# Shaping a nanobody against a lyase from Nitrosopumilaceae

A site built largely from β-strands poses a problem of fit. Its side chains project from a fairly rigid backbone, and a binder must cover the greasy ones without stranding polar groups away from both water and a hydrogen-bond partner. This site, on a lyase from Nitrosopumilaceae, mixed aromatic, aliphatic and polar residues across strands and neighbouring loops. All structures and binding effects described here came from computation, not measurement.

Target sequence: MNGFLFLISLLVLSTGIAYAQPLDQIHSQITSNDDISAVIQLDWNYDELVKKYEIGCVSCIPNTSYFSTETSFNLKNVTAFPNSSYAMLYIIAYDSNDEIIDAKQILVDIKS

Starting nanobody: EVQLVESGGGLVQAGGSLRLSCVASGIIFSLYFMAWYRQPPGNERDWVATIFGGETYYADSVKGRFTVSRDNAKNTLYLQMNSLEPEDTATYYCWDNRYNIWGQGTLVTVSS

Predicted complex (target, then binder):
């Protein structure tokens, strides 16, 4: 039996490579604030695995959410939790199978 | 039909502990936002804690004393309340962001 195939010269590799998650870096900026509600600009990084994002406001009444394919969103009429200066926003990233691959909360002080 | 049912409230002495449960039916209990709120007698409903995926956030007044957790297999959200104070007296509600629904509430009374 002639074994002339040499395939075992390649045992590379390091492990411990952590994948960056789609929503690891979210920037938030208050662009308008009138002591009742705020407008918040959200920006994050592109990730080729993400099909769409869901953006919403947990603290708002009523709670609303939006879908977008962009990596930025201008969220209007943001209100804080009752008896609080903090608003809570969220972003959910969905893949091409509509499965959640990342999700982050963003706590923003809208009263300074 | 989606329903949330809170339980575990009752009368407890200051310094004591209680564990509240919120059982969800009719929803897929996954990475969506769930929260605990409370309404002190004669006051507005205040935010207590939020859980989303593996992330938890707490109002300053309960941080270090209360712990929110979730058992997805049982569709149950928990609130462990330790070192209870009379100011924690309230009706406690669980809330689900995706369906924007509330439970009926469970009364917690903390006596001095």
């Amino acid at each position: 039996m002639n074994g002339f195939l040499f395939l075992i010269s390649l045992l590379v590799l390091s492990t411990g490579i952590a994948y960056a998650q789609p929503l690891d870096q979210i920037h938030s900026q208050i662009t308008s604030n009138d002591d009742i509600s705020a407008v918040i600009q959200l920006d994050w990084n592109y990730d080729e695995l993400v099909k769409k994002y869901e953006i919403g406001c947990v603290s708002c009444i009523p709670n609303t959410s939006y879908f977008s394919t962009e990596t930025s969103f201008n969220l209007k009429n943001v209100t804080a939790f009752p008896n609080s200066s903090y608003a809570m926003l969220y972003i959910i990233a969905y893949d091409s199978n509509d499965e959640i691959i990342d999700a982050k909360q963003i706590l923003v002080d809208i009263k300074s | 039909e989606v329903q949330l049912v809170e339980s575990g409230g009752g009368l407890v002495q200051a310094g004591g502990s209680l564990r509240l449960s919120c059982v969800a039916s009719g929803i897929i209990f996954s990475l969506y936002f769930m929260a605990w709120y409370r309404q002190p007698p004669g006051n507005e409903r205040d935010w207590v804690a939020t859980i989303f995926g593996g992330e938890t956030y707490y109002a300053d007044s309960v941080k270090g004393r209360f712990t929110v957790s979730r058992d997805n297999a049982k569709n149950t959200l928990y609130l462990q309340m330790n070192s209870l104070e009379p100011e924690d007296t309230a009706t406690y509600y669980c809330w689900d962001n995706r369906y924007n629904i509330w439970g009926q509430g469970t009364l917690v009374t903390v006596s001095s």

Numbering runs sequentially along each chain and follows no antibody scheme. Every mutation was made in the nanobody, on the best design so far, called the parent sequence.

At the start, CDR1 and CDR2 lay mostly against the target's strands, CDR3 reached its Val58, Asn63 and Tyr90, and framework residues met its Phe81 and Asn83.

## Round 1: Y32K

Predicted binding after Y32K was weaker. Tyr32, in CDR1, had rested against the target's Ile100. A flexible, charged lysine is probably a poor substitute for a ring beside that hydrocarbon, though the variant could not be placed reliably on the target. The parent sequence was kept.

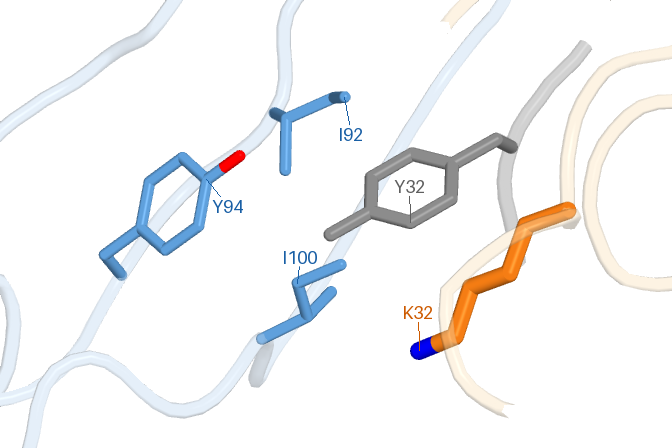
Y32K overlaid on the earlier design's pose, with the old side chain gray, the new one orange and target Ile92, Tyr94 and Ile100 blue. These views use one predicted model apiece and draw its polar contacts as dashes; the text goes by what most predictions agree on, which may be fewer bonds.

## Round 2: Y57K

Following Y57K, predicted binding was essentially unaltered. Tyr57, in CDR2, had packed against the target's Met88 and Gln105. Lysine's methylene chain might replace some of that packing, but its position remained uncertain. The mutation was not adopted.

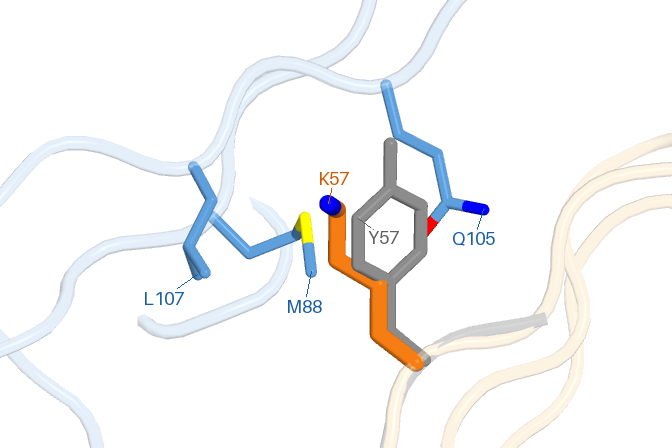
Y57K overlaid on the earlier design's pose, beside target Met88, Gln105 and Leu107.

## Round 3: F52Y

The sequence containing F52Y was predicted to bind more loosely and was dropped. Phe52, in CDR2, had covered the target's Ile92, Ala103, Lys104 and Gln105. The added hydroxyl may have lacked room or a partner there, although no dependable pose emerged to show this.

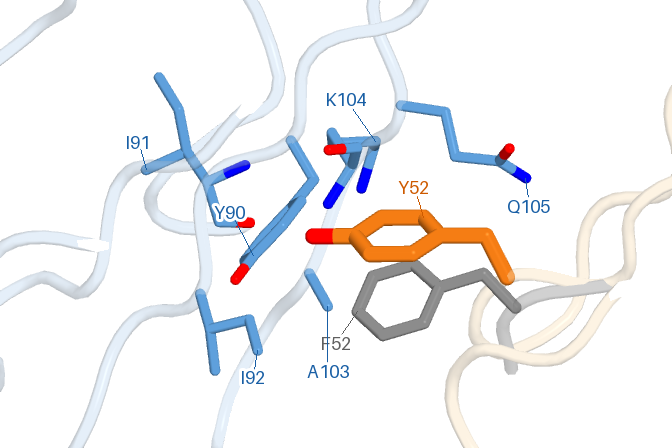
F52Y overlaid on the earlier design's pose, near target Ile92, Ala103, Lys104 and Gln105.

## Round 4: Y57D

The Y57D variant looked, by prediction, like a worse binder than the parent sequence, which stayed. Its binding geometry was unresolved. Aspartate, short and charged, would offer the target's Met88 little of the nonpolar surface that tyrosine or lysine can supply.

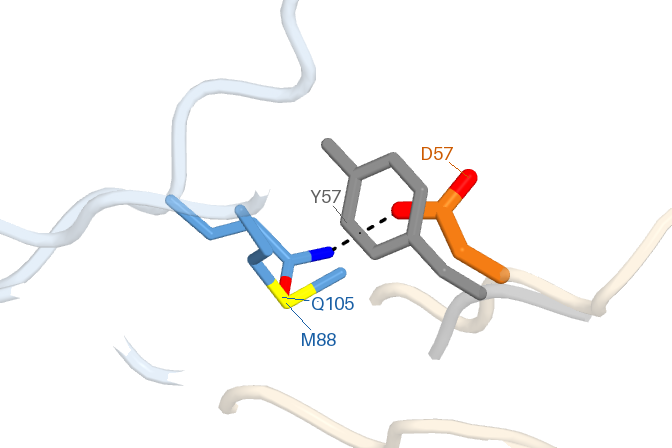
Y57D beside target Met88 and Gln105.

## Round 5: F52T

For F52T, the computed result was a loss in binding relative to the parent sequence, so Phe52 remained. Threonine is small, polar and branched next to the backbone, and it plausibly left the target's Ile92 and Ala103 poorly covered. The model gave no trustworthy placement to check this against.

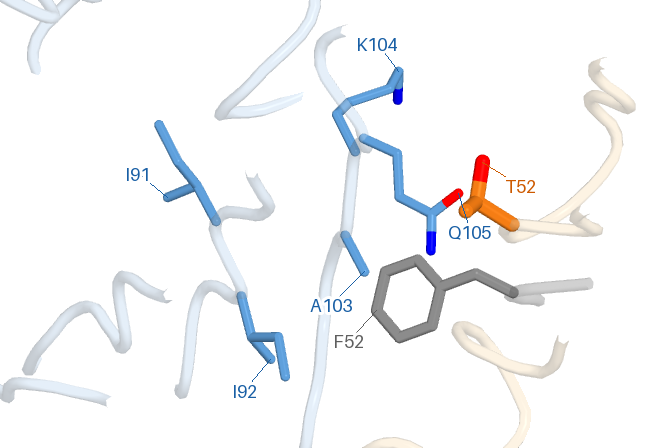
F52T near target Ile92, Ala103, Lys104 and Gln105.

## Round 6: F33I and F52I

Modelled binding after F33I with F52I was weaker, and neither was kept. Phe33, in CDR1, had contacted the target's Val58, Tyr90 and Gln105, adjoining the patch under Phe52. Isoleucine preserves hydrophobicity, but its β-branch may have fitted badly at either position. With paired mutations and an uncertain pose, the cause could not be assigned.

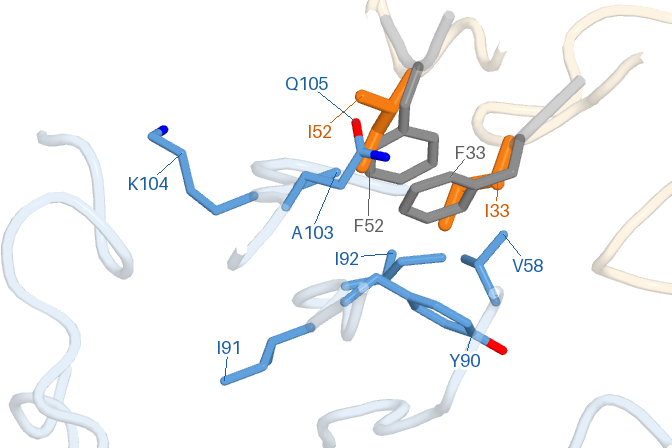
F33I and F52I among target Val58, Tyr90, Ile92, Ala103 and Gln105.

## Round 7: E55S and R98G

Following E55S with R98G, predicted binding was reduced, and both were discarded. Glu55, in CDR2, had hydrogen-bonded to the backbone of the target's Gln105, while Arg98, in CDR3, only grazed the target's Tyr94. Serine might not reach as far, and glycine might loosen its loop. Either could have mattered, and the variant had no reliable pose.

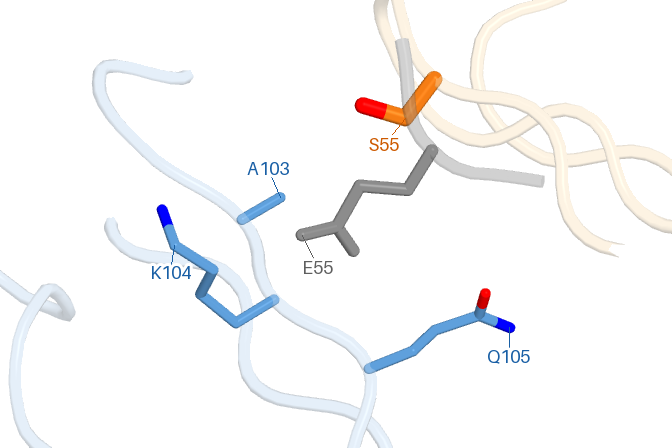
E55S beside target Ala103, Lys104 and Gln105.

## Round 8: E55Q

The sequence containing E55Q was expected to bind more loosely, so Glu55 stayed. Glutamine preserves the length of glutamate but removes its charge, which may matter beside the target's Lys104. Whether the hydrogen bond to the target's Gln105 survived could not be determined.

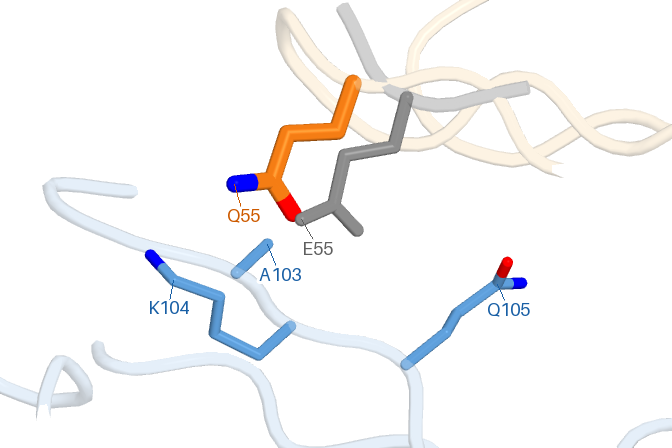
E55Q near target Ala103, Lys104 and Gln105.

## Round 9: N100T

In the prediction, the N100T variant looked like a worse binder than the parent sequence and was set aside. Asn100, in CDR3, had merely brushed the target's Asn63. That faint contact did not explain the loss, and the variant's pose was uncertain.

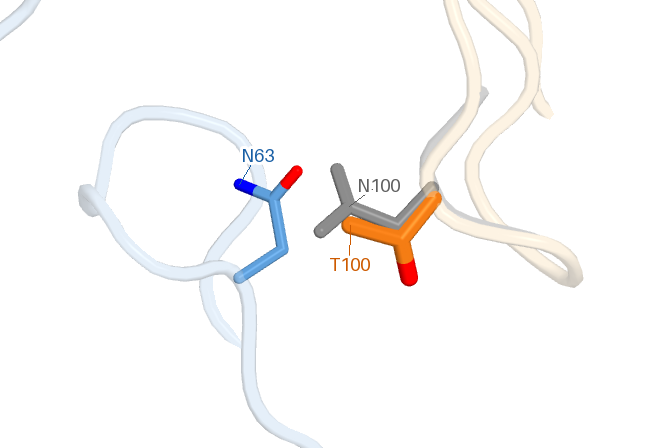
N100T overlaid on the earlier design's pose, near target Asn63.

## Round 10: F33L and F52L

For F33L with F52L, the computed result was a large gain in binding over the parent sequence. Leu33 kept the phenylalanine's contacts with the target's Val58, Tyr90 and Gln105. Leu52 still met the target's Ala103, Lys104 and Gln105 but gave up Ile92, which the nanobody's Tyr32 now covered. Glu55 also came to pack against the target's Gln105.

Leucine is smaller than phenylalanine and branches farther from the backbone than isoleucine, so it may have let the loops settle more comfortably on the strands. This round could not divide the credit between the mutations, and both entered the parent sequence.

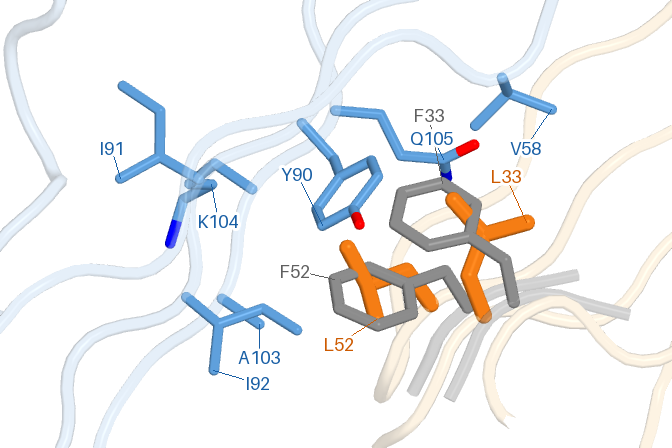
F33L and F52L among target Val58, Tyr90, Ile92, Ala103, Lys104 and Gln105.

## Round 11: Y57K

Predicted binding after Y57K was stronger in this background, and the mutation was carried forward. Tyr57 had by now been touching the target's Met88, Gln105 and Leu107, and lysine retained Met88 and Gln105. The nanobody's framework Trp47 picked up Leu107, and Leu52 reached the target's Tyr90 and Ile92, while Glu55 stopped packing on Gln105.

The slimmer side chain may have let its neighbours approach more closely. Since Y57K had been neutral in round 2, its benefit apparently depended on the leucine-containing background.

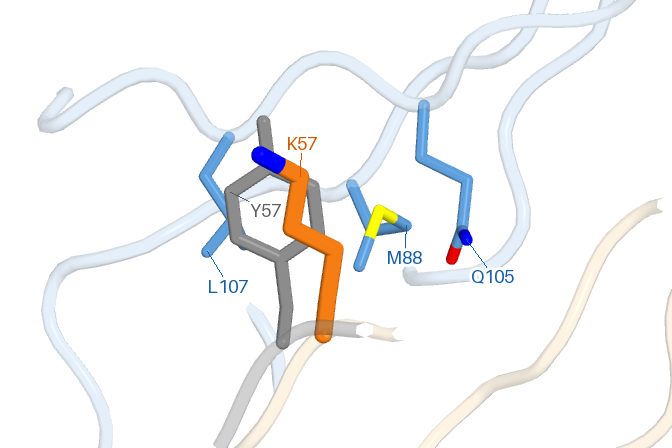
Y57K beside target Met88, Gln105 and Leu107.

## Round 12: N97S

Following N97S, predicted binding was greatly reduced, so Asn97 was retained. This CDR3 amide had hydrogen-bonded to the target's Asn63 and Tyr90, whereas serine made only glancing contact with Tyr90, probably being too short to bridge them. Nanobody residues Trp47, Leu52 and Glu55 also lost some packing. New contacts, including a hydrogen bond from framework Tyr37 to the backbone of the target's Val58, did not compensate.

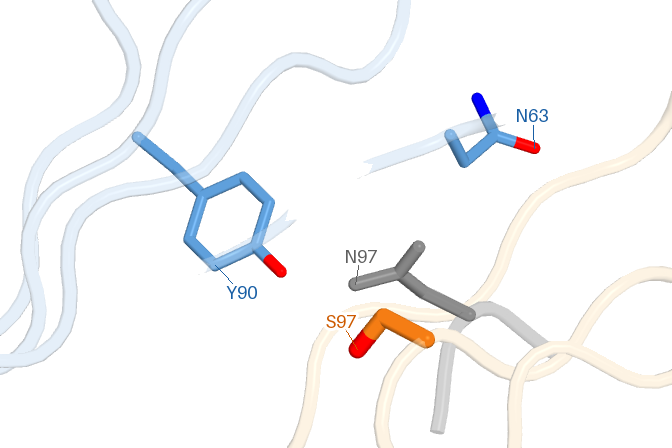
N97S near target Asn63 and Tyr90.

## Round 13: E55Q

The sequence containing E55Q was again predicted to bind more loosely and was rejected. Gln55 preserved the hydrogen bonds with the target's Gln105 and the packing on Lys104, and added packing on Gln105. Farther away, Leu52 lost the target's Tyr90, and Asn97 lost its bond to the target's Asn63. With the local contacts intact, a lost attraction between glutamate and Lys104 was a plausible reason, though no salt bridge had been identified.

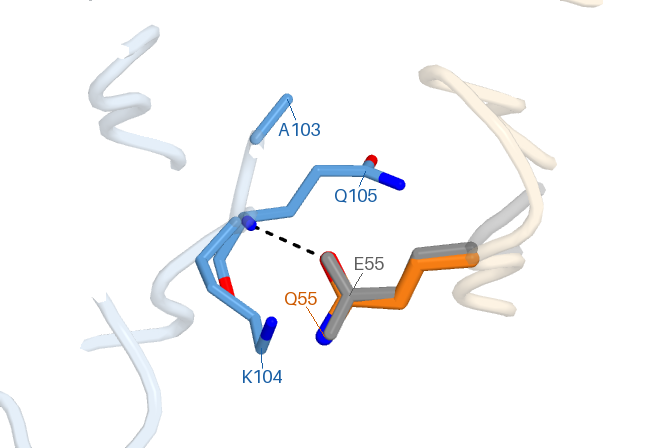
E55Q beside target Ala103, Lys104 and Gln105.

## Round 14: N100K

The N100K variant looked like a better binder than the parent sequence in the prediction, and replaced it. Asn100 had made no persistent contact, but lysine packed against the target's Asn63. Framework Glu44 gained contact with the target's Pro82, while Trp95, in CDR3, lost the target's Val58. Lysine's length probably supplied a reach that asparagine and threonine lacked.

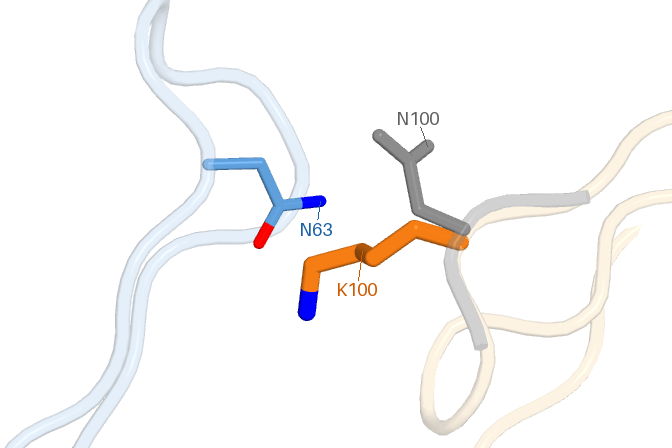
N100K beside target Asn63.

## Round 15: L52W

For L52W, the computed result was a large loss in binding relative to the parent sequence, and Leu52 stayed. Tryptophan held the target's Ile92, Ala103 and Gln105 but lost Tyr90 and Lys104. The nanobody's Tyr32 gave up its hydrogen bonds to the target's Glu54 and Tyr90, along with its packing on Glu54, and leaned on Ile100 instead. The bulky indole appeared to disturb the neighbouring loop.

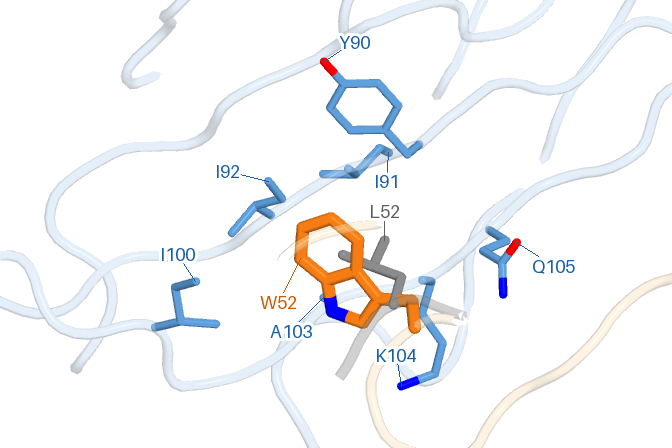
L52W among target Tyr90, Ile92, Ile100, Ala103, Lys104 and Gln105.

## Round 16: L52F

Modelled binding after L52F was weaker, and the reversion was not kept. Phenylalanine touched the same target residues as leucine, but Tyr32 lost its packing on the target's Glu54 and its bond to Tyr90, and Glu55 lost the target's Lys104. A new hydrogen bond from Lys100 to the target's Asn63 did not make up the difference.

This comparison isolated an advantage for Leu52 in this background, probably because a ring crowded its neighbours. The separate contribution of Leu33 remained unknown.

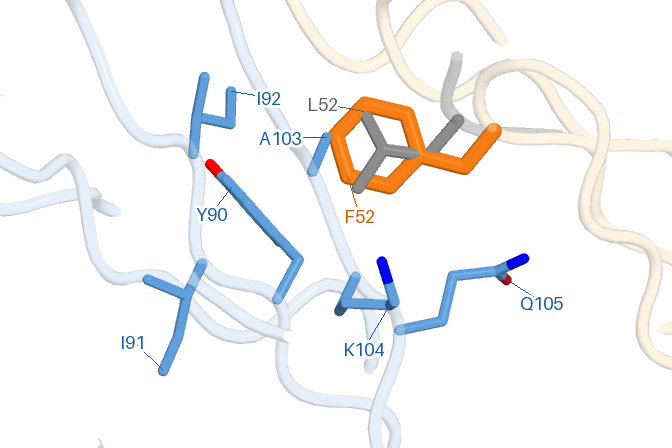
L52F among target Tyr90, Ile92, Ala103, Lys104 and Gln105.

## Round 17: L31V

Following L31V, predicted binding was about the same, and the parent sequence was kept. Valine, like leucine, packed against the target's Ile100, suggesting that either suited this CDR1 position. Tyr32 lost its bond to the target's Tyr90, and Leu52 its packing there, so not every lost contact carried an evident cost.

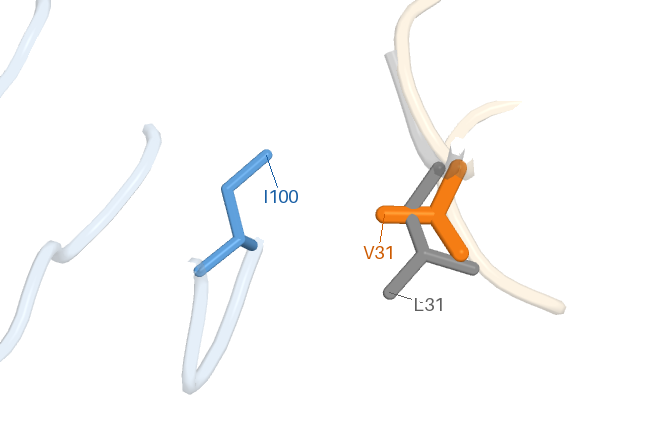
L31V beside target Ile100.

## The resulting design

The best design carried F33L, F52L, Y57K and N100K. It was predicted to bind far better than the starting nanobody, with a confidently modelled interface.

Final sequence: EVQLVESGGGLVQAGGSLRLSCVASGIIFSLYLMAWYRQPPGNERDWVATILGGETKYADSVKGRFTVSRDNAKNTLYLQMNSLEPEDTATYYCWDNRYKIWGQGTLVTVSS

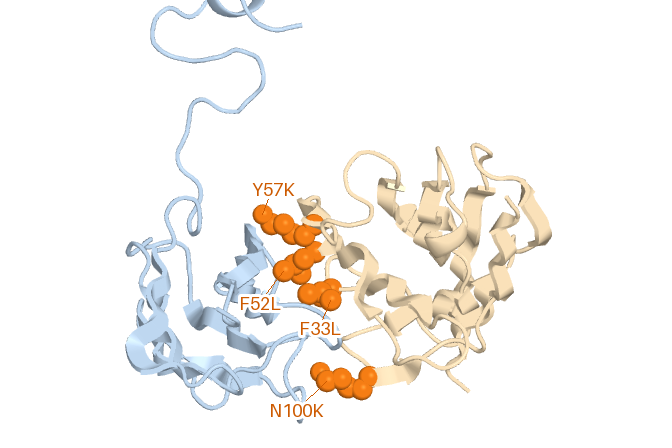
The final complex, with the target pale blue, the nanobody pale orange and the side chains that differ from the start as orange spheres.

## What the target asks of a binder

The predictions favored moderately sized hydrophobic side chains at the centre: leucine at nanobody position 52, over the target's Tyr90, Ile92 and Ala103 through Gln105, accompanied by Leu33 against the target's Val58 and Tyr90.

Around this core, they favored polar groups with sufficient reach. These were Tyr32, bonded to the target's Glu54 and Tyr90; Asn97, bridging its Asn63 and Tyr90; and acidic Glu55, beside its Lys104 and Gln105. Lysine suited position 57 once the leucines were present, lying along the target's Met88, Gln105 and Leu107 in the final model, and also position 100, against the target's Asn63. Position 31 accepted leucine or valine. Framework Tyr37, Glu44, Asp46 and Trp47 contacted the target's Phe81 to Asn83 loop, but were never varied.

The predictions argued against aromatic rings or threonine at nanobody position 52, paired isoleucines at 33 and 52, lysine at 32, aspartate at 57, threonine at 100, removing the charge at 55, and shortening Asn97 to serine.